Interviewer: What surface does this minibinder cover on its target, a TonB-dependent receptor from Alteromonadales?

Designer: It lies across strands and adjoining loops, where aromatic and aliphatic side chains mix with charged ones. All structures and binding effects here are computed, not measured.

Interviewer: The target sequence is: MLSPFFKGVGATDYFGDDSSDSKAIYSETSFKLTKAFTLTAGLRIESEEQLRNFDMAFGGSRLVEQLDDSNTIKLPTLAIQYKITDETTLSASARRGYNSGGGALDFTAQEYYYYDQESVNTYELGSRSVLNNGDVNISANIFYNNFDGYQALSSDRKITNIDDAHSYGLELEAYSMLGDQWQLHAGLGLLKTKIDESATYSDAVGNELNSAPELTASLGLSHWFTDSLKVNVSANYVDEYYGDLTNTQERIAGGYTITRATISYDSEHWLMSAYINNAFDEEAYTSVEPASGRYPTGYVAVVNPQTLGASVTYRF

The starting binder is: LKLPLDYEMTLEQAERLLRFFFSHVPRFYDRELQEEIFRELRRFFAEGPVTFADFVEFVDVHLYRGR

Folding the sequences together gives this model.
Amino acid sequence: MLSPFFKGVGATDYFGDDSSDSKAIYSETSFKLTKAFTLTAGLRIESEEQLRNFDMAFGGSRLVEQLDDSNTIKLPTLAIQYKITDETTLSASARRGYNSGGGALDFTAQEYYYYDQESVNTYELGSRSVLNNGDVNISANIFYNNFDGYQALSSDRKITNIDDAHSYGLELEAYSMLGDQWQLHAGLGLLKTKIDESATYSDAVGNELNSAPELTASLGLSHWFTDSLKVNVSANYVDEYYGDLTNTQERIAGGYTITRATISYDSEHWLMSAYINNAFDEEAYTSVEPASGRYPTGYVAVVNPQTLGASVTYRF
Amino acid sequence: LKLPLDYEMTLEQAERLLRFFFSHVPRFYDRELQEEIFRELRRFFAEGPVTFADFVEFVDVHLYRGR
Repeated sequence: MLSPFFKGVGATDYFGDDSSDSKAIYSETSFKLTKAFTLTAGLRIESEEQLRNFDMAFGGSRLVEQLDDSNTIKLPTLAIQYKITDETTLSASARRGYNSGGGALDFTAQEYYYYDQESVNTYELGSRSVLNNGDVNISANIFYNNFDGYQALSSDRKITNIDDAHSYGLELEAYSMLGDQWQLHAGLGLLKTKIDESATYSDAVGNELNSAPELTASLGLSHWFTDSLKVNVSANYVDEYYGDLTNTQERIAGGYTITRATISYDSEHWLMSAYINNAFDEEAYTSVEPASGRYPTGYVAVVNPQTLGASVTYRF
Repeated sequence: LKLPLDYEMTLEQAERLLRFFFSHVPRFYDRELQEEIFRELRRFFAEGPVTFADFVEFVDVHLYRGR
């Protein structure tokens, strides 16, 4: 078994030298315009160079390829923060991010090919409140992402760039101590996605991005029975989502809730815990593939099964 | 690369092709995901001889579908 950092003819230097093959200059400055009003502006200019040589032999066949690509990208950030009260801060931001282009093997054609970078412009409006002397933390965020060249894994066994896509949604999160003995966590995510334009996948225009559940939610509750004894129970819900860009019904996955519980005892000399992951033994699919050649009954990937465990630690 | 579809692969050859793929696709830079796929590959080879055509189906299922 070879490490991803193994060097040689055909070895992938990219994993071994990622940070050394990427150079960046950046500056970010915050201006306190008033006691309540902060403006942040930043720019990152990154020069990315990917030089990778491959030489692999397979009996009478040989793969000899080179990735030789360089790129310069500019990543601006602009943000405003406004303390509307001592307890609540409002924010707005716009920023650009990117994922590198690269090379890949077309396993059907047995040919090496290049794909382009992906960039995203992100716009956010947010609110954060810290209430009750820090015991209550509430945040809300609405966002919009515009993707240019979204990198998608296509049904053609190729990485392709979707010309234009967007997503938007809402994130809510709350943490609260309820008295001295209770802690609550709640989260909610809403997401909409759409493929706006694709020359390569014109049939997918108007579809959702794959693996993009429209609703996610979490809820957690902790209770201290004593200063040393705590129980935590949490649950996470993930809505159904499509498994491919053509939004195929047979590849729909998700739509599950995973529950976890932990009991812990933490005293001067003892740290003991027991836990159950996937407490209701939910058998949920994270990926679904219909029947085909070597997979005559299809394939599914599942969430981690129910697991129980315990630990005991004595401290001197 | 001109492998016939009935070329019988070794596990080492298949792992090298997957590492080649993983090193080029940022979505697969996650080490835990890579190890999951390698575990599935080892199970796939344990069920019997693997041709290149079989390996392409493995790639369909584990790299391109539902990822």

What does His62Leu do in the binder's third helix?

Designer: It is predicted to destabilize the complex severely. His62 hydrogen bonds to target Tyr295 and rests against Tyr299, while the leucine variant cannot be placed reliably. Leucine has neither a ring nor a polar side chain, so the site may need one or both. Histidine stays.

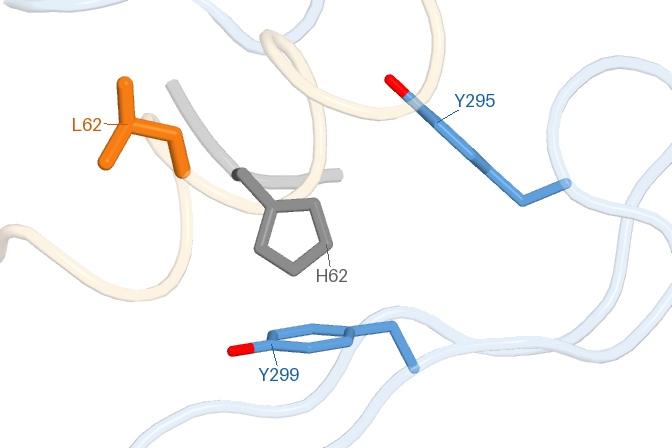
His62Leu near target Tyr295 and Tyr299, with the old side chain gray, the new one orange and target residues blue. These views use one predicted model apiece and draw its polar contacts as dashes; the discussion ignores those that don't recur across predictions.

Interviewer: And Phe20Val, in the first helix?

Designer: It ranks about the same. Phe20 lies against target Phe54, Met56, Leu63, Leu105 and Tyr112. Valine gives up Leu63 and Tyr112 but reaches Tyr14, suggesting that this greasy patch accepts a smaller hydrophobic group. The starting design remains the baseline, meaning the best so far.

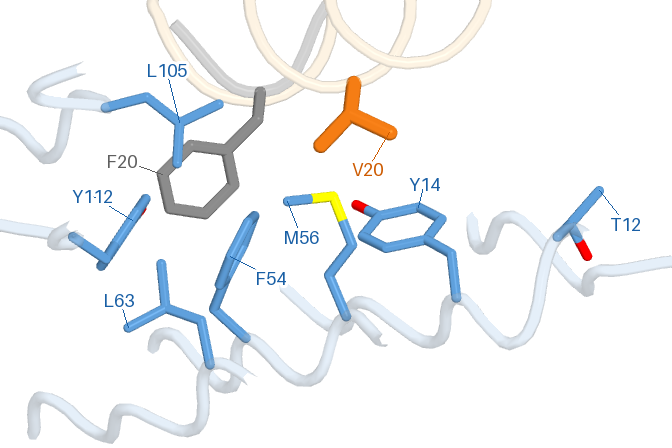
Phe20Val among target Tyr14, Phe54, Met56, Leu63, Leu105 and Tyr112.

Interviewer: How does Asp60Gln fare in the third helix?

Designer: The modelled interface improves. Asp60 forms a salt bridge with target Arg157, whereas Gln60 hydrogen bonds to that arginine through its own backbone. The binder also shifts, bringing its Leu3 and Tyr7 against target Gly59, so the benefit may come from the overall fit. Glutamine enters the baseline.

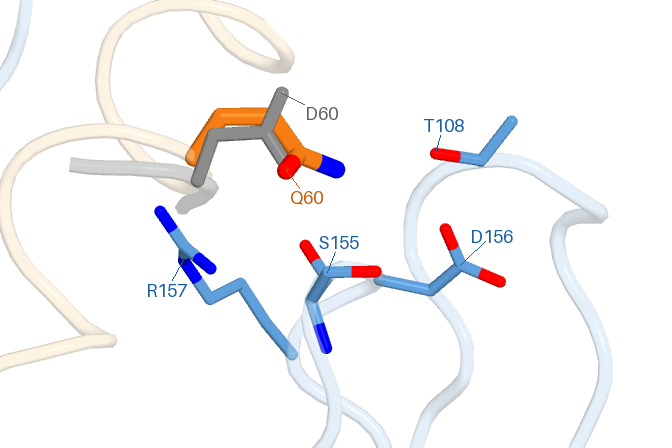
Asp60Gln beside target Thr108 and Arg157.

Interviewer: What about Phe21Tyr, in the first helix?

Designer: This variant is predicted to bind more tightly and is carried forward. The ring stays against target Phe107 but leaves Leu105. Elsewhere, binder Gln60 gains a hydrogen bond to target Thr108, and binder Glu57 to the backbone of target Tyr295. The added hydroxyl has no evident partner, so its effect may be indirect.

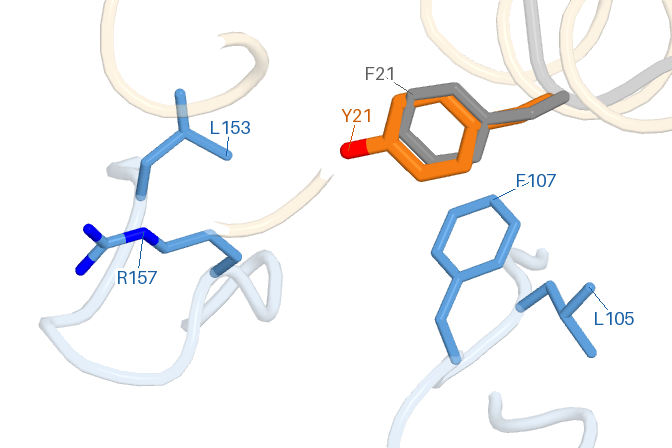
Phe21Tyr with target Leu105, Phe107, Leu153 and Arg157.

Interviewer: What happens with Lys2Tyr, in the opening loop?

Designer: It ranks far worse, so lysine stays. The backbone of Lys2 hydrogen bonds to target Ser61. Tyrosine loses that bond and leans on target Gln110, which binder Leu1 no longer touches. Binder Glu57 also parts from target Tyr295. The bulky ring perhaps displaces the loop and unsettles more distant contacts.

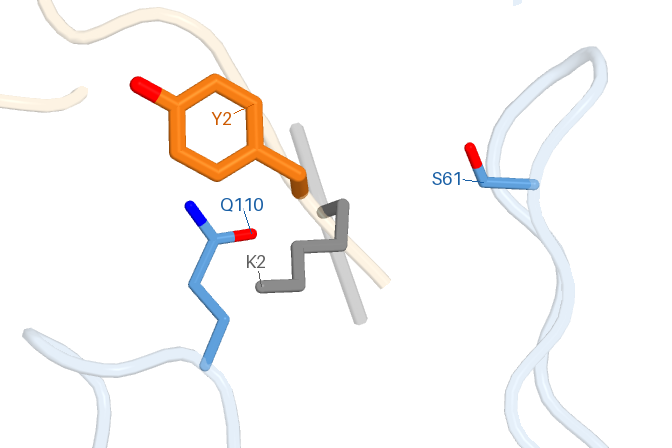
Lys2Tyr near target Ser61 and Gln110.

Interviewer: And Phe52Tyr, in the third helix?

Designer: That substitution is predicted to stabilize the complex and joins the baseline. The ring still rests on target Gln110, and tyrosine adds a hydrogen bond to the backbone of target Phe107. The likely advantage is a polar bond gained without sacrificing the existing packing.

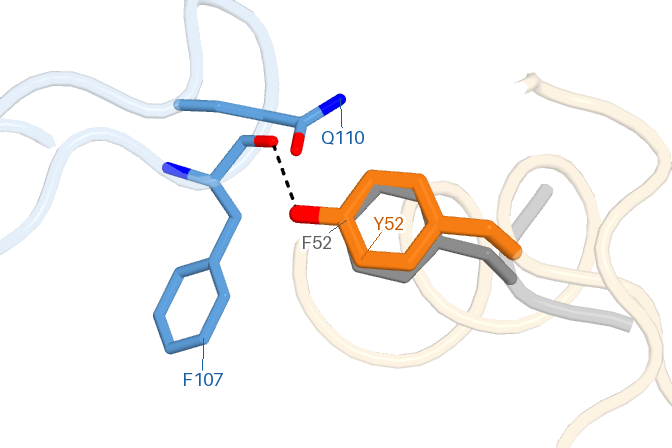
Phe52Tyr beside target Phe107 and Gln110.

Interviewer: Glu12Arg reverses a charge in the first helix. What follows?

Designer: The ranking hardly moves. Neither side chain holds a lasting contact with the target, which probably explains why the charge matters little. The baseline keeps glutamate.

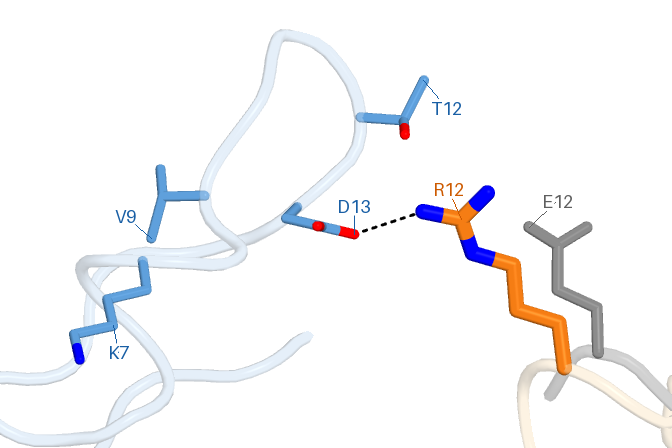
Glu12Arg with target Lys7, Val9, Thr12 and Asp13.

Interviewer: How about Tyr7His, in the opening loop?

Designer: Predicted binding is essentially unchanged, and tyrosine is retained. Either ring sits against target Gly59. Glycine offers only backbone to lean on, and the smaller ring seems to do that adequately.

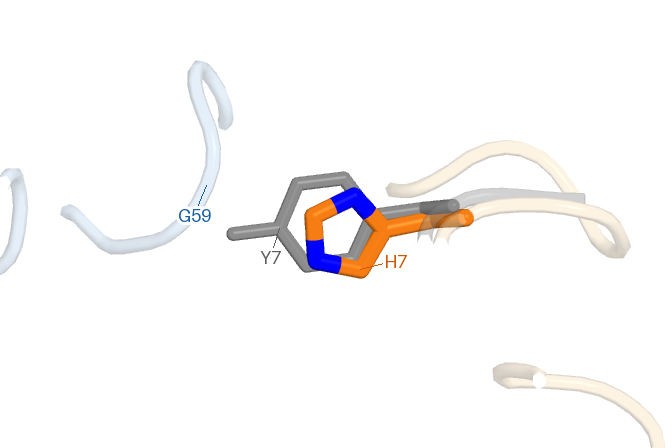
Tyr7His next to target Gly59.

Interviewer: What does Glu57Tyr do in the third helix?

Designer: It is expected to hurt. Glu57 nestles against the target loop, hydrogen bonding to Ser292 and to the backbone of Gly293, Arg294 and Tyr295. Tyrosine trades this network for packing against target Tyr295. A carboxylate can accept hydrogen bonds from several directions, which probably suits this loop better than a ring does. Glutamate stays.

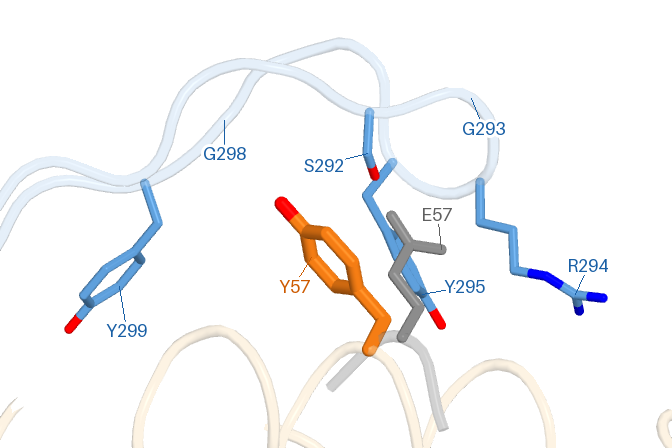
Glu57Tyr alongside target Ser292, Gly293, Arg294 and Tyr295.

Interviewer: And its neighbour on the binder, Phe58Trp?

Designer: The modelled interface deteriorates sharply, so the baseline holds. Both rings only graze target Tyr295, and that contact doesn't explain the result. In the binder's second helix, Glu40 loses target Tyr299 and Phe44 loses its backbone hydrogen bond to target Arg294. The larger ring might disturb how the binder's helices fit together.

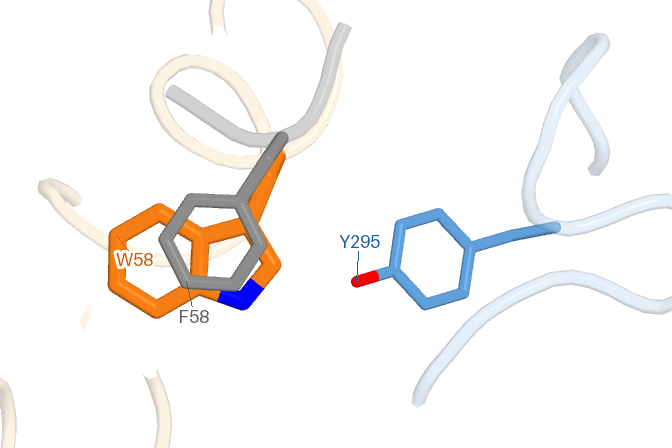
Binder Phe58Trp near target Tyr295.

Interviewer: What comes of Phe55Ser, also in the third helix?

Designer: This variant is predicted to bind far more weakly and is set aside. Phe55 meets target Phe107, but with serine no dependable binding arrangement emerges. A small polar group presumably cannot replace that aromatic packing.

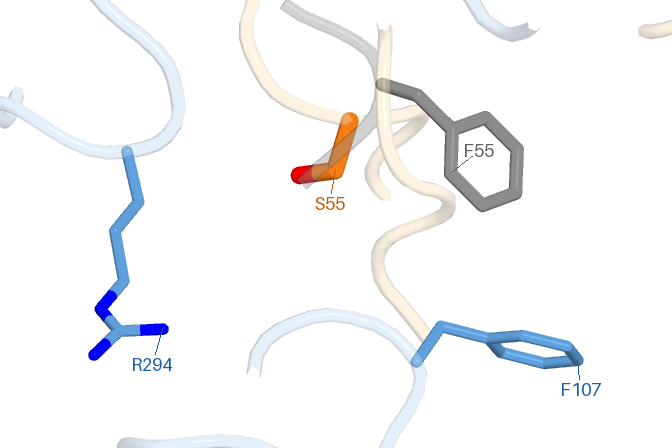
Phe55Ser with target Phe107 and Arg294.

Interviewer: How does Arg16Gly fare in the first helix?

Designer: It ranks level with the baseline and isn't adopted. Arg16 lies against target Phe15, while glycine only brushes target Tyr14. Binder Leu17 and Phe20 lose Phe15 too, suggesting that neither the arginine nor those contacts contribute much.

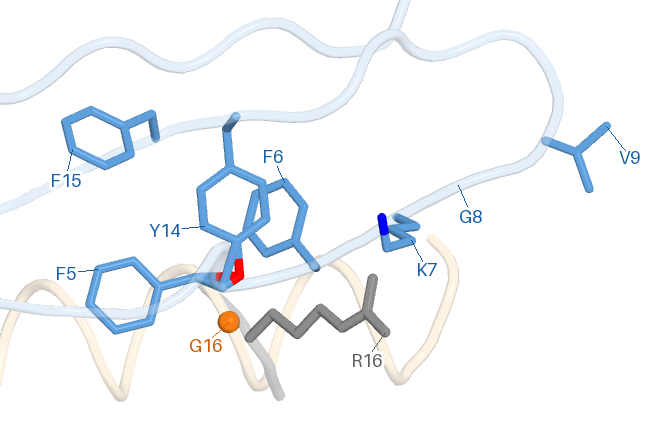
Arg16Gly near target Tyr14 and Phe15.

Interviewer: And Arg16Phe, at the same position?

Designer: This step is expected to help and becomes the baseline. In place of arginine's contact with target Phe15, phenylalanine reaches target Thr12, Met56 and Phe58. Since removing the side chain makes little difference, the gain probably comes from covering this largely nonpolar patch, more than from shedding the charge.

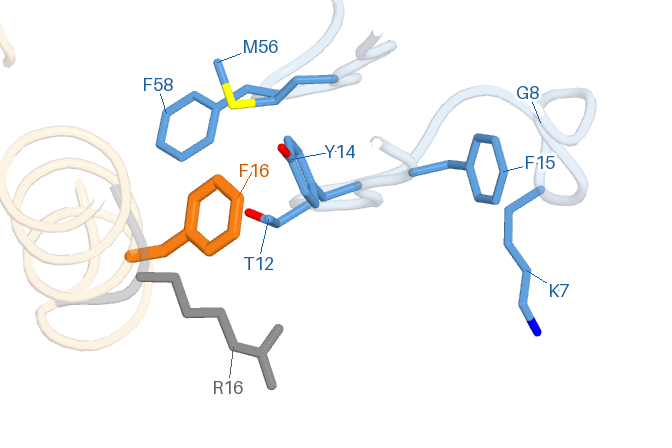
Arg16Phe among target Thr12, Phe15, Met56 and Phe58.

Interviewer: What about Leu3Tyr, in the opening loop?

Designer: The modelled interface is about as good as before. Both residues touch target Phe58 and Gly59 and hydrogen bond through their backbone to target Gln110. Tyrosine adds packing against Gln110, but binder Leu1 loses its backbone bond there and its contact with target Arg62 and Leu63. Gains and losses along the loop may cancel. Leucine stays.

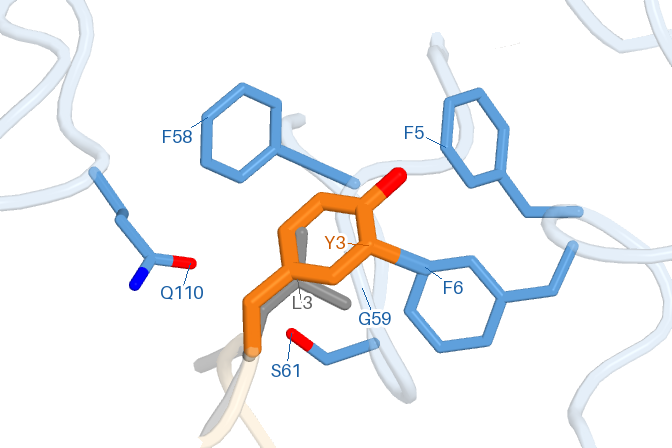
Leu3Tyr with target Phe58, Gly59, Ser61 and Gln110.

Interviewer: Which design ranks best overall?

Designer: The one carrying Arg16Phe, Phe21Tyr, Phe52Tyr and Asp60Gln. It ranks far better than the start, and its interface is predicted with confidence. Its sequence is: LKLPLDYEMTLEQAEFLLRFYFSHVPRFYDRELQEEIFRELRRFFAEGPVTYADFVEFVQVHLYRGR

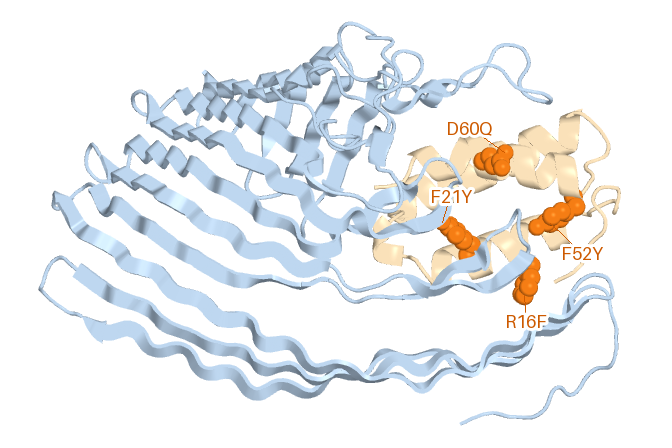
The whole final complex, with the target pale blue, the binder pale orange and side chains that differ from the start as orange spheres.

Interviewer: So what does this target want from a binder?

Designer: The predictions favor aromatic cover for its hydrophobic patches. Binder Phe16 suits target Met56 and Phe58, while binder Tyr21, Tyr52 and Phe55 gather around target Phe107, with Tyr52 hydrogen bonding to its backbone. Along the target loop from Ser292 to Tyr295, they favor hydrogen bonding from binder Glu57 and His62. At binder position 60, neutral glutamine outranks aspartate despite the lost salt bridge.

Binder positions 3, 7, 12 and 20 tolerate the alternatives tried, without a clear gain. The predictions argue against tyrosine at binder position 57, and most strongly against leucine at 62, serine at 55, tyrosine at 2 and tryptophan at 58, where added bulk appears costly even though the side chain scarcely meets the target.